# An antibody Fv against an Elizabethkingia DUF4377 protein

The surface this antibody covers on the DUF4377 domain-containing protein from Elizabethkingia has two main parts. One is a loop presenting valine and phenylalanine, with an aspartate close by. The other is a loop of proline and methionine, flanked by strands bearing asparagines and aspartates.

Target sequence: MKKFFYLFLTGTFLFTLFISCNRSDNNDRTVEITANVWPTYIEYKNVFGDTVQGIKIKETGSNEWSTIAGISGFQYEEGYEYQIRLLKTYLVNPPMDGSNIDYKLIGVISKTKK

Starting Fv: VH: QVQLQESGPGLVKPSETLSLTCTVSGGSISDSIFSWGWIRQPPGKGLEWIGSIYYTGSTNYNPSLKSRVTISVDTSKNQFSLKMNSMTAADTAVYYCAREVFLSGAIYGGKIYGLVLYWGQGTLVTVSS VL: QSALTQPPSVSGAPGQRVAISCTGSSANINERFAVHWYQQLPRTAPKLLIYGNDKRKSGVPDRFSGSQSGTSASLVITGLQPEDEADYFCQSVDSGLTSLVFGTGTKVTVL

The predicted pose of the binder on its target:
Amino acid sequence: MKKFFYLFLTGTFLFTLFISCNRSDNNDRTVEITANVWPTYIEYKNVFGDTVQGIKIKETGSNEWSTIAGISGFQYEEGYEYQIRLLKTYLVNPPMDGSNIDYKLIGVISKTKK
Amino acid sequence: QVQLQESGPGLVKPSETLSLTCTVSGGSISDSIFSWGWIRQPPGKGLEWIGSIYYTGSTNYNPSLKSRVTISVDTSKNQFSLKMNSMTAADTAVYYCAREVFLSGAIYGGKIYGLVLYWGQGTLVTVSS
Amino acid sequence: QSALTQPPSVSGAPGQRVAISCTGSSANINERFAVHWYQQLPRTAPKLLIYGNDKRKSGVPDRFSGSQSGTSASLVITGLQPEDEADYFCQSVDSGLTSLVFGTGTKVTVL
Repeated sequence: MKKFFYLFLTGTFLFTLFISCNRSDNNDRTVEITANVWPTYIEYKNVFGDTVQGIKIKETGSNEWSTIAGISGFQYEEGYEYQIRLLKTYLVNPPMDGSNIDYKLIGVISKTKK
Repeated sequence: QVQLQESGPGLVKPSETLSLTCTVSGGSISDSIFSWGWIRQPPGKGLEWIGSIYYTGSTNYNPSLKSRVTISVDTSKNQFSLKMNSMTAADTAVYYCAREVFLSGAIYGGKIYGLVLYWGQGTLVTVSS
Repeated sequence: QSALTQPPSVSGAPGQRVAISCTGSSANINERFAVHWYQQLPRTAPKLLIYGNDKRKSGVPDRFSGSQSGTSASLVITGLQPEDEADYFCQSVDSGLTSLVFGTGTKVTVL
């Protein structure tokens, strides 16, 4: 299995060129994954306690669907089941110990009407 | 729904140590998303952040108070606590416990959010003089 | 310490517009740090009103709006109502990302 830290470090270079203080501890970990995407929006309560729409994804190798707020660069269309490649970033910000996970689309593998 | 309840003495003598406990219900203190904070408000005045703790024991303190403040967590009781030494009349305030969150990433527009999601009801602590 | 500066008070008649400024330094209010607002009704705890500069918490009327530009943020109440009489606090983080930093607070009076 290959980790794609190079792609994430490129994004960090853009941040470093512009401003030096976005994160206190640059221990973020990024991996490339594939996932299935559920064909309908799901209502859920976000971290602020507000009811919003999210999407469900199931990572390859996982037995569980997860509800997430969204994926950067992904033009989600209800009524379709997708298989996608995406970058998953585990944000680690001492003292902000969040389970913050950022998702960015690499590409769509399949889009099937359901 | 998450609820926070402060408990402790309402009256503290000058030079003594304040000890407060916050009991969390309706949610787990061990949830790694959140930090757990203390904020105070002198009567008729503004809000002053005291400090916060994660369930791991990692703390952050207001630099102006750091020398007198200790925040601790007891995950088995779903509680966290504040101790503040050398109390004076200037420390008379309503003390709030708080559930805090720090968030980043693309879904927040590349911004950093650090805020209080929930506040306790507050407890007045009077330093006698 | 480096508190965010707010006017001590603002007032307006019912139906009028009031604005509350929140001024910091580039270390506390900038394009990277979101500003949040709390409403504190008399003798109650503060509660979250606006988060992420401009997003209303669920249940907050749309007459409340927030914005951020440069080193300042603003809370605007249009169509002022008697129940809006409260203290309002802005809040951001410090540049070290270790502390919450509150504004000095603004009392809104409805005439």

Binder residues carry H: or L: for the heavy or light chain, target residues have no prefix, and numbering runs sequentially along each chain. All structures and binding outcomes here are computational predictions, with nothing measured.

## H:Y54R, H:F102Y and H:A106S

In CDR-H2, H:Y54 lies against P95, M96 and D97 and hydrogen-bonds to the M96 backbone. In CDR-H3, H:F102 rests on M96, and H:A106 bonds to D102 through its backbone. The variant ranks better and becomes the baseline.

H:R54 contacts D97 and G98 and bonds to the D97 backbone. H:Y102 keeps M96 and adds a backbone bond to N93, while the H:S106 hydroxyl reaches D102. Elsewhere, H:I33 meets V47 and H:S58 bonds to D97. A cation and a hydroxyl plausibly suit this acidic stretch, though their contributions cannot be separated.

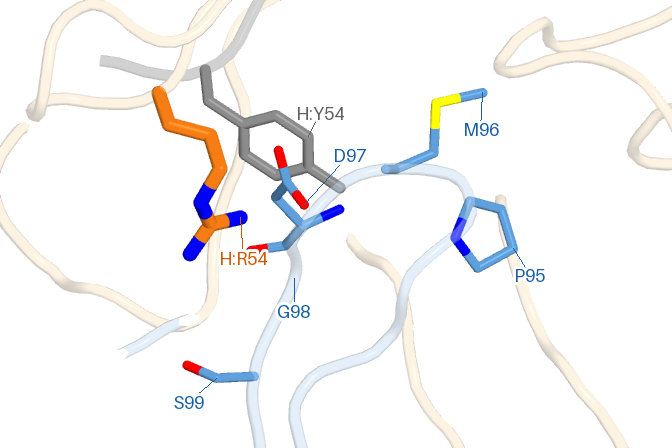
H:Y54R beside P95 to S99, with the old side chain gray, the new one orange and target residues blue. Each close-up shows one of several predicted models, with close polar atoms joined by dashes; the description keeps to bonds found in a majority of the models.

## H:I33T, H:S52E and H:I107Y

H:I33 touches V47, H:S52 has no persistent contact, and H:I107 only grazes A69, G70 and D102. These mutations are predicted to weaken binding greatly and are dropped. No reliable pose emerges, so the cause is uncertain, although a new glutamate may be unwelcome near an acidic surface.

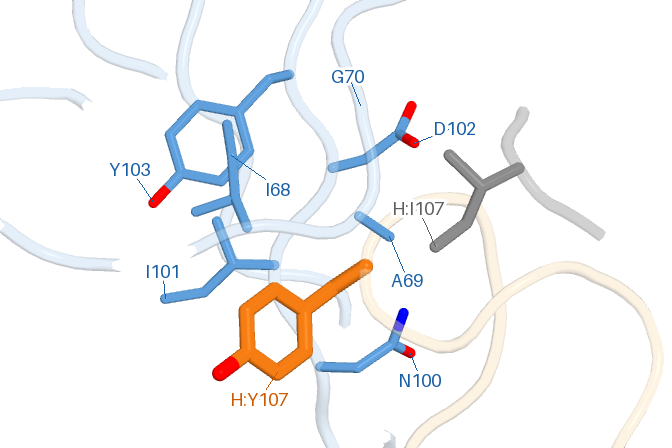
H:I107Y laid onto the baseline pose, near A69, G70 and D102.

## H:F34L and H:Y113F

H:F34 sits against V47, and H:Y113 against F48. The modelled interaction gets weaker, so the baseline stands. H:F113 still reaches F48, but H:L34 loses V47, and H:L103 trades N100 for V47. The smaller side chain at H:34 is the likelier culprit.

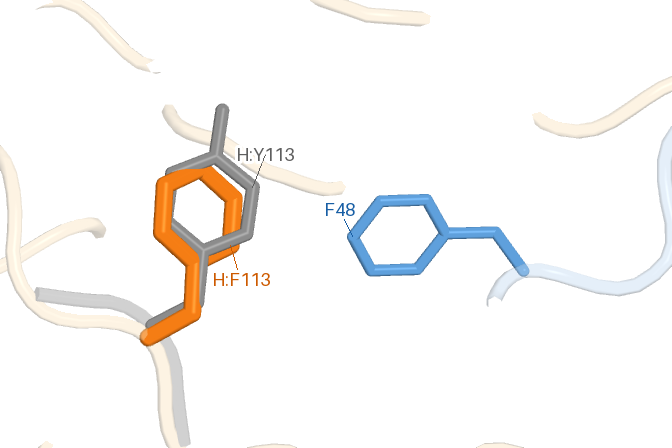
H:Y113F beside F48, with the old binder laid onto the new pose.

## H:G105L and H:Y108R

H:G105 brushes L91 and D102, while H:Y108 leans on F48. This pair is expected to reduce affinity sharply and is discarded. The complex cannot be modelled with confidence. Leucine may crowd a spot that suits glycine, and arginine may be a poor substitute for a ring beside F48.

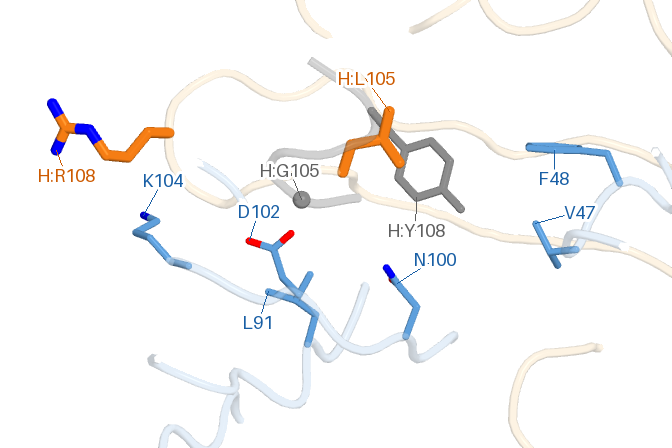
H:Y108R and H:G105L on the baseline pose, with F48, L91 and D102.

## H:I33S and H:R54N

H:I33 contacts V47, and H:R54 lies along D97 and G98, bonded to the D97 backbone. The variant ranks worse and is not kept.

H:N54 preserves the backbone bond but loses the packing, and H:S33 no longer holds V47. H:Y108 also leaves F48, and H:L103 shifts from N100 to V47. Both side chains are shorter, so lost reach, perhaps with lost charge, is a reasonable explanation.

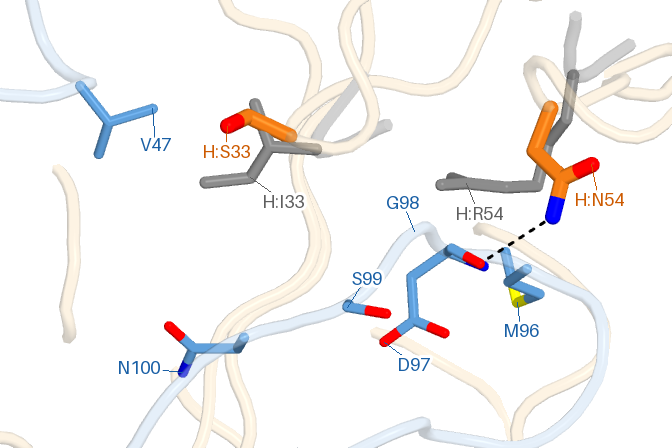
H:R54N and H:I33S with V47, D97 and G98.

## H:V101H and L:R56A

Both positions are marginal contacts, H:V101 with V47 and L:R56 with D50. The mutations are expected to hurt badly, and the baseline is unchanged. There is no trustworthy pose, and such faint original contacts do not explain so large a loss.

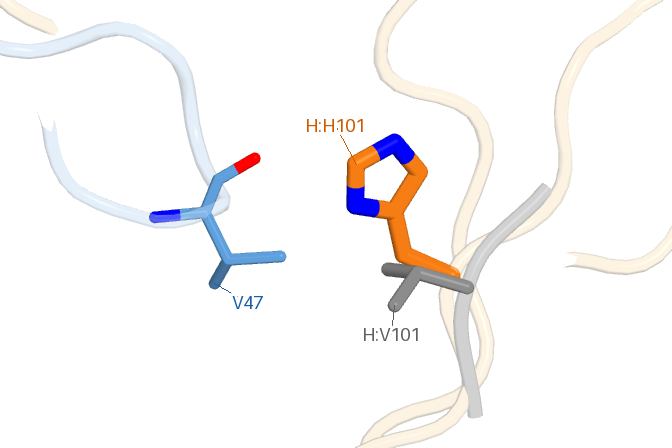
H:V101H placed on the baseline pose next to V47.

## H:R54D, H:S104H and L:R56N

H:R54 engages D97 and G98, and L:R56 skims D50. H:S104 bonds to N93 through its hydroxyl and to N93 and N100 through its backbone. The modelled interaction gets much weaker, and the variant is set aside.

With no dependable pose, the reasons are conjecture: aspartate could repel D97, and histidine may not fit where serine sits.

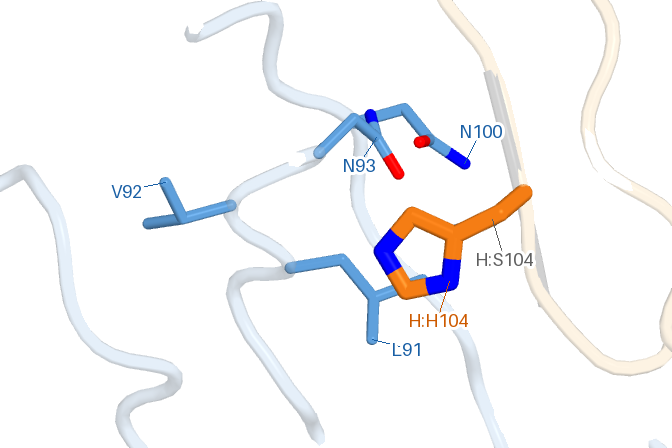
H:S104H on the baseline pose, among L91, N93 and N100.

## H:S104F and H:L115P

H:S104 holds N93 and N100, while H:L115 helps cover F48. This variant ranks far worse and goes no further. Its placement on the target is unresolved. Phenylalanine replaces a hydroxyl with bulk, and proline restricts the backbone, so either could upset CDR-H3.

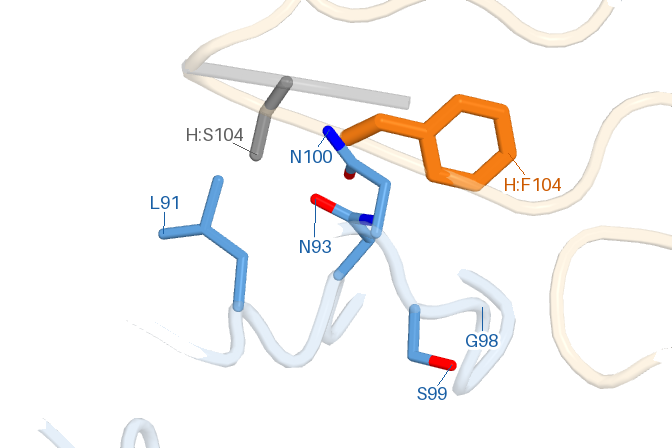
H:S104F overlaid on the baseline pose, near L91, N93 and N100.

## H:S35N and H:I107Y

H:S35 makes only glancing contact with M96, as H:I107 does with A69, G70 and D102. The pair is expected to enhance affinity substantially, and both mutations enter the baseline.

H:N35 now bonds to the M96 backbone, and H:Y107 settles against A69. L:V93 gains P95, while H:S58 gives up its bond to D97. The larger side chains seem to close gaps left by the old ones. Because H:I107Y is accommodated here, the earlier loss probably involved its companions, H:I33T or H:S52E.

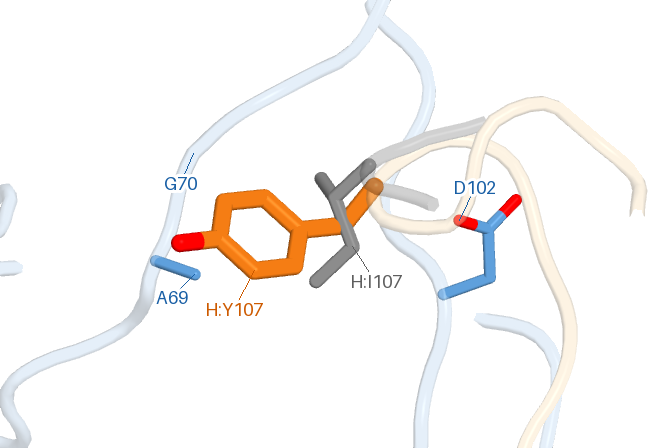
H:I107Y with A69, G70 and D102.

## H:S104K, H:S106Y and L:Y51H

In this baseline H:S104 bonds to R23, N93 and N100, and H:S106 to D102. The framework residue L:Y51 touches F48 and bonds to D50. The combination is predicted to weaken binding severely and is dropped.

No convincing complex results. Both serines may sit too close to the target to allow large replacements, though the light-chain mutation could also contribute.

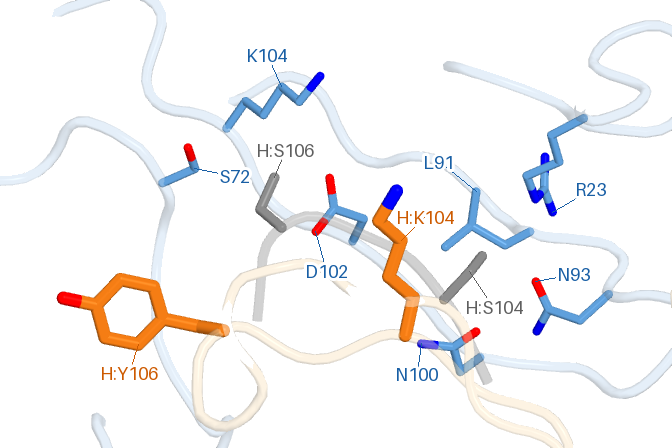
H:S106Y and H:S104K on the baseline pose, with R23, N93, N100 and D102.

## H:Y102D, L:Y51I and L:L97Y

H:Y102 covers P95 and M96, with its backbone bonded to N93. L:Y51 engages F48 and D50, and L:L97 touches P94. The variant ranks far worse, leaving the baseline in place. Its pose is too uncertain to read, but removing an aromatic ring from each hydrophobic patch is a plausible cause.

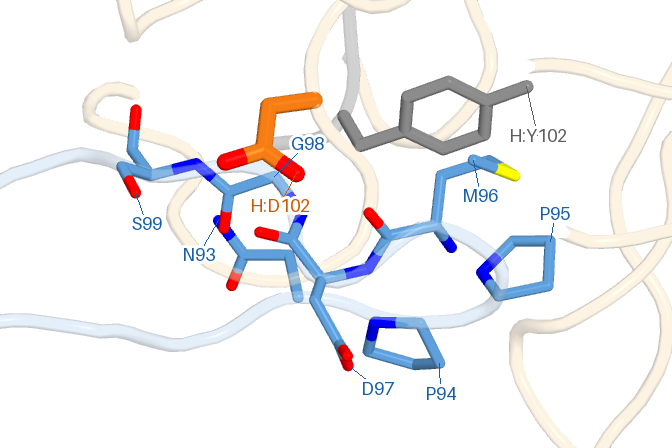
H:Y102D set on the baseline pose beside N93, P95, M96 and D97.

## H:S106G, H:Y108F and L:R32G

H:S106 bonds to D102 through both backbone and hydroxyl, H:Y108 contacts F48, and L:R32 rests on N22. Trimming these side chains is expected to reduce affinity markedly, so none of the mutations is retained.

H:F108 keeps F48, but H:G106 has only the backbone bond and L:G32 loses N22. H:Y102 slips off P95, which L:T98 picks up, and L:L97 leaves P94. The missing bond to D102 and the flexibility of the new glycines may both matter.

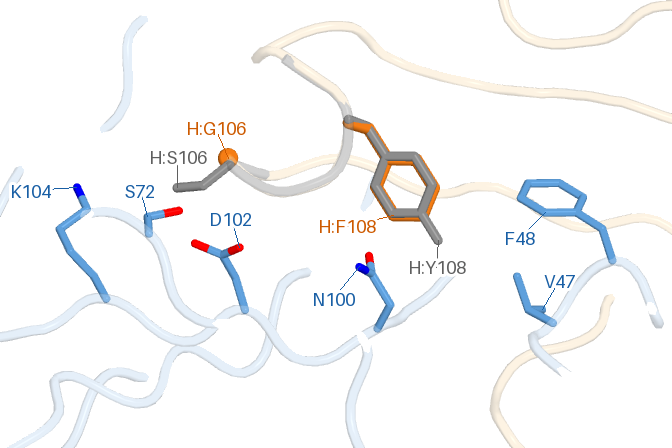
H:S106G and H:Y108F with F48, N100 and D102.

## H:N60Y and L:S95V

H:N60 bonds to the P95 backbone and touches M96, whereas L:S95 has no stable partner. The modelled interaction gets stronger, and this variant becomes the baseline.

H:Y60 gives up the P95 bond, spreads over M96 and D97, and hydrogen-bonds to D97. L:V95 meets P94 and P95, while L:L97 loses P94. Tyrosine appears to suit a place where nonpolar and acidic residues adjoin, and valine offers hydrocarbon to the proline rings.

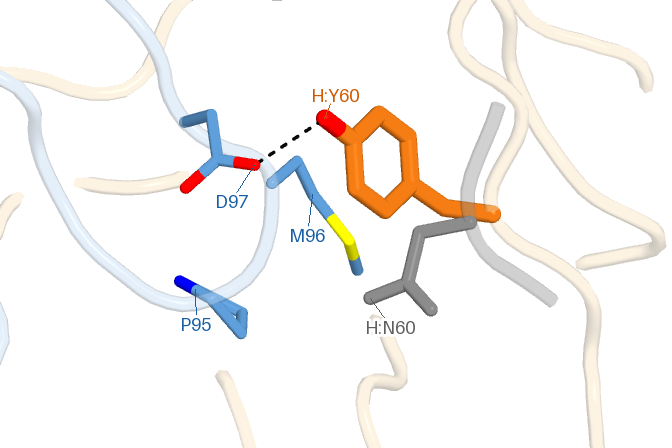
H:N60Y beside P95, M96 and D97.

## H:R54Y and H:Y102F

These mutations restore the starting residues. H:R54 currently lies on D97 and bonds to its backbone and to S99, while H:Y102 engages N93, P95 and M96. The reversion is expected to hurt considerably and is not adopted.

H:F102 keeps the same contacts, but H:Y54 rests on D97 and G98 without the arginine's hydrogen bonds. H:N35 also loses its bond to M96. New contacts from H:S52 to M96, and from H:S58 and H:Y60 to D97, apparently do not compensate. This points toward the arginine, without ruling out a role for the H:Y102 hydroxyl.

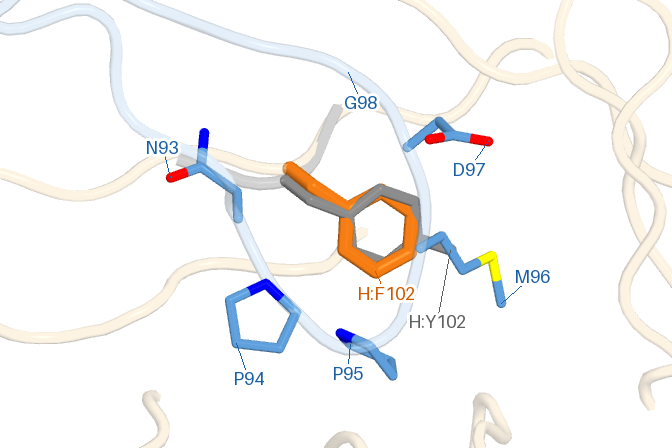
H:Y102F with N93, P95 and M96.

## H:N35D, H:Y60N and L:T98P

H:N35 bonds to the M96 backbone, H:Y60 spans M96 and D97, and L:T98 lightly brushes P95 and M96. Together the mutations are predicted to weaken binding greatly, and the baseline holds.

No secure pose is found. Possible causes are that aspartate lacks the amide's hydrogen-bond donor, that the tyrosine ring is gone, and that proline may distort CDR-L3.

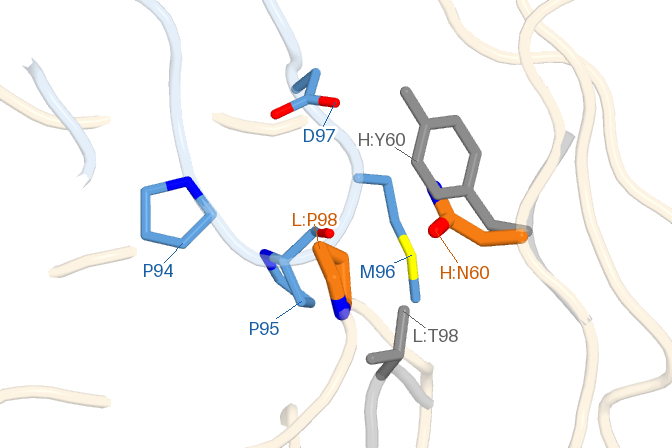
H:Y60N and L:T98P on the baseline pose, next to P94 through D97.

## The design with H:S35N, H:Y54R, H:N60Y, H:F102Y, H:A106S, H:I107Y and L:S95V

The best design overall carries these mutations. It ranks far better than the starting Fv, and its interface is predicted with confidence.

Final Fv: VH: QVQLQESGPGLVKPSETLSLTCTVSGGSISDSIFNWGWIRQPPGKGLEWIGSIRYTGSTYYNPSLKSRVTISVDTSKNQFSLKMNSMTAADTAVYYCAREVYLSGSYYGGKIYGLVLYWGQGTLVTVSS VL: QSALTQPPSVSGAPGQRVAISCTGSSANINERFAVHWYQQLPRTAPKLLIYGNDKRKSGVPDRFSGSQSGTSASLVITGLQPEDEADYFCQSVDVGLTSLVFGTGTKVTVL

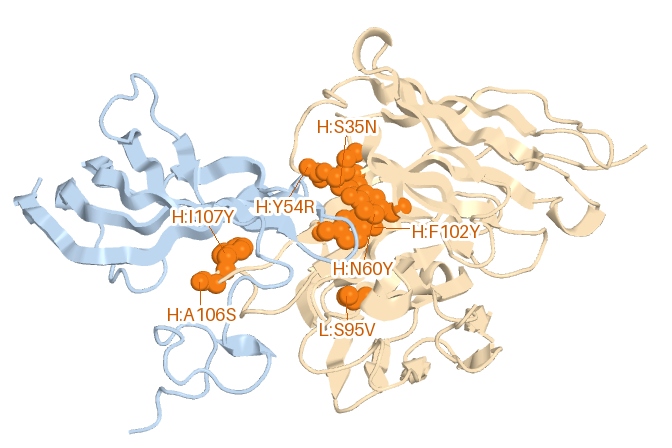
The whole final complex, with the target pale blue, the binder pale orange and side chains that differ from the start as orange spheres.

## What the target asks of a binder

The predictions favor nonpolar cover for both target loops. H:F34 takes V47, while H:L103, H:Y108, H:L115, H:L117 and L:Y51 surround F48, and L:K57 pairs with nearby D50. From P94 to M96, the preferred partners are tyrosines at H:60 and H:102 and valines at L:93 and L:95.

Around these patches, the models favor side chains that reach a partner: asparagine at H:35 for the M96 backbone, arginine at H:54 for D97 and S99, and tyrosine at H:107 for A69. Where CDR-H3 runs against N93, N100 and D102, they favor the small serine, glycine and serine at H:104 to H:106.

Since every variant combines mutations, these preferences remain inferences. The predictions argue against bulk in that short segment, new acidic residues on the heavy-chain face that meets M96 and D97, and removal of the aromatic rings over V47, F48 and M96.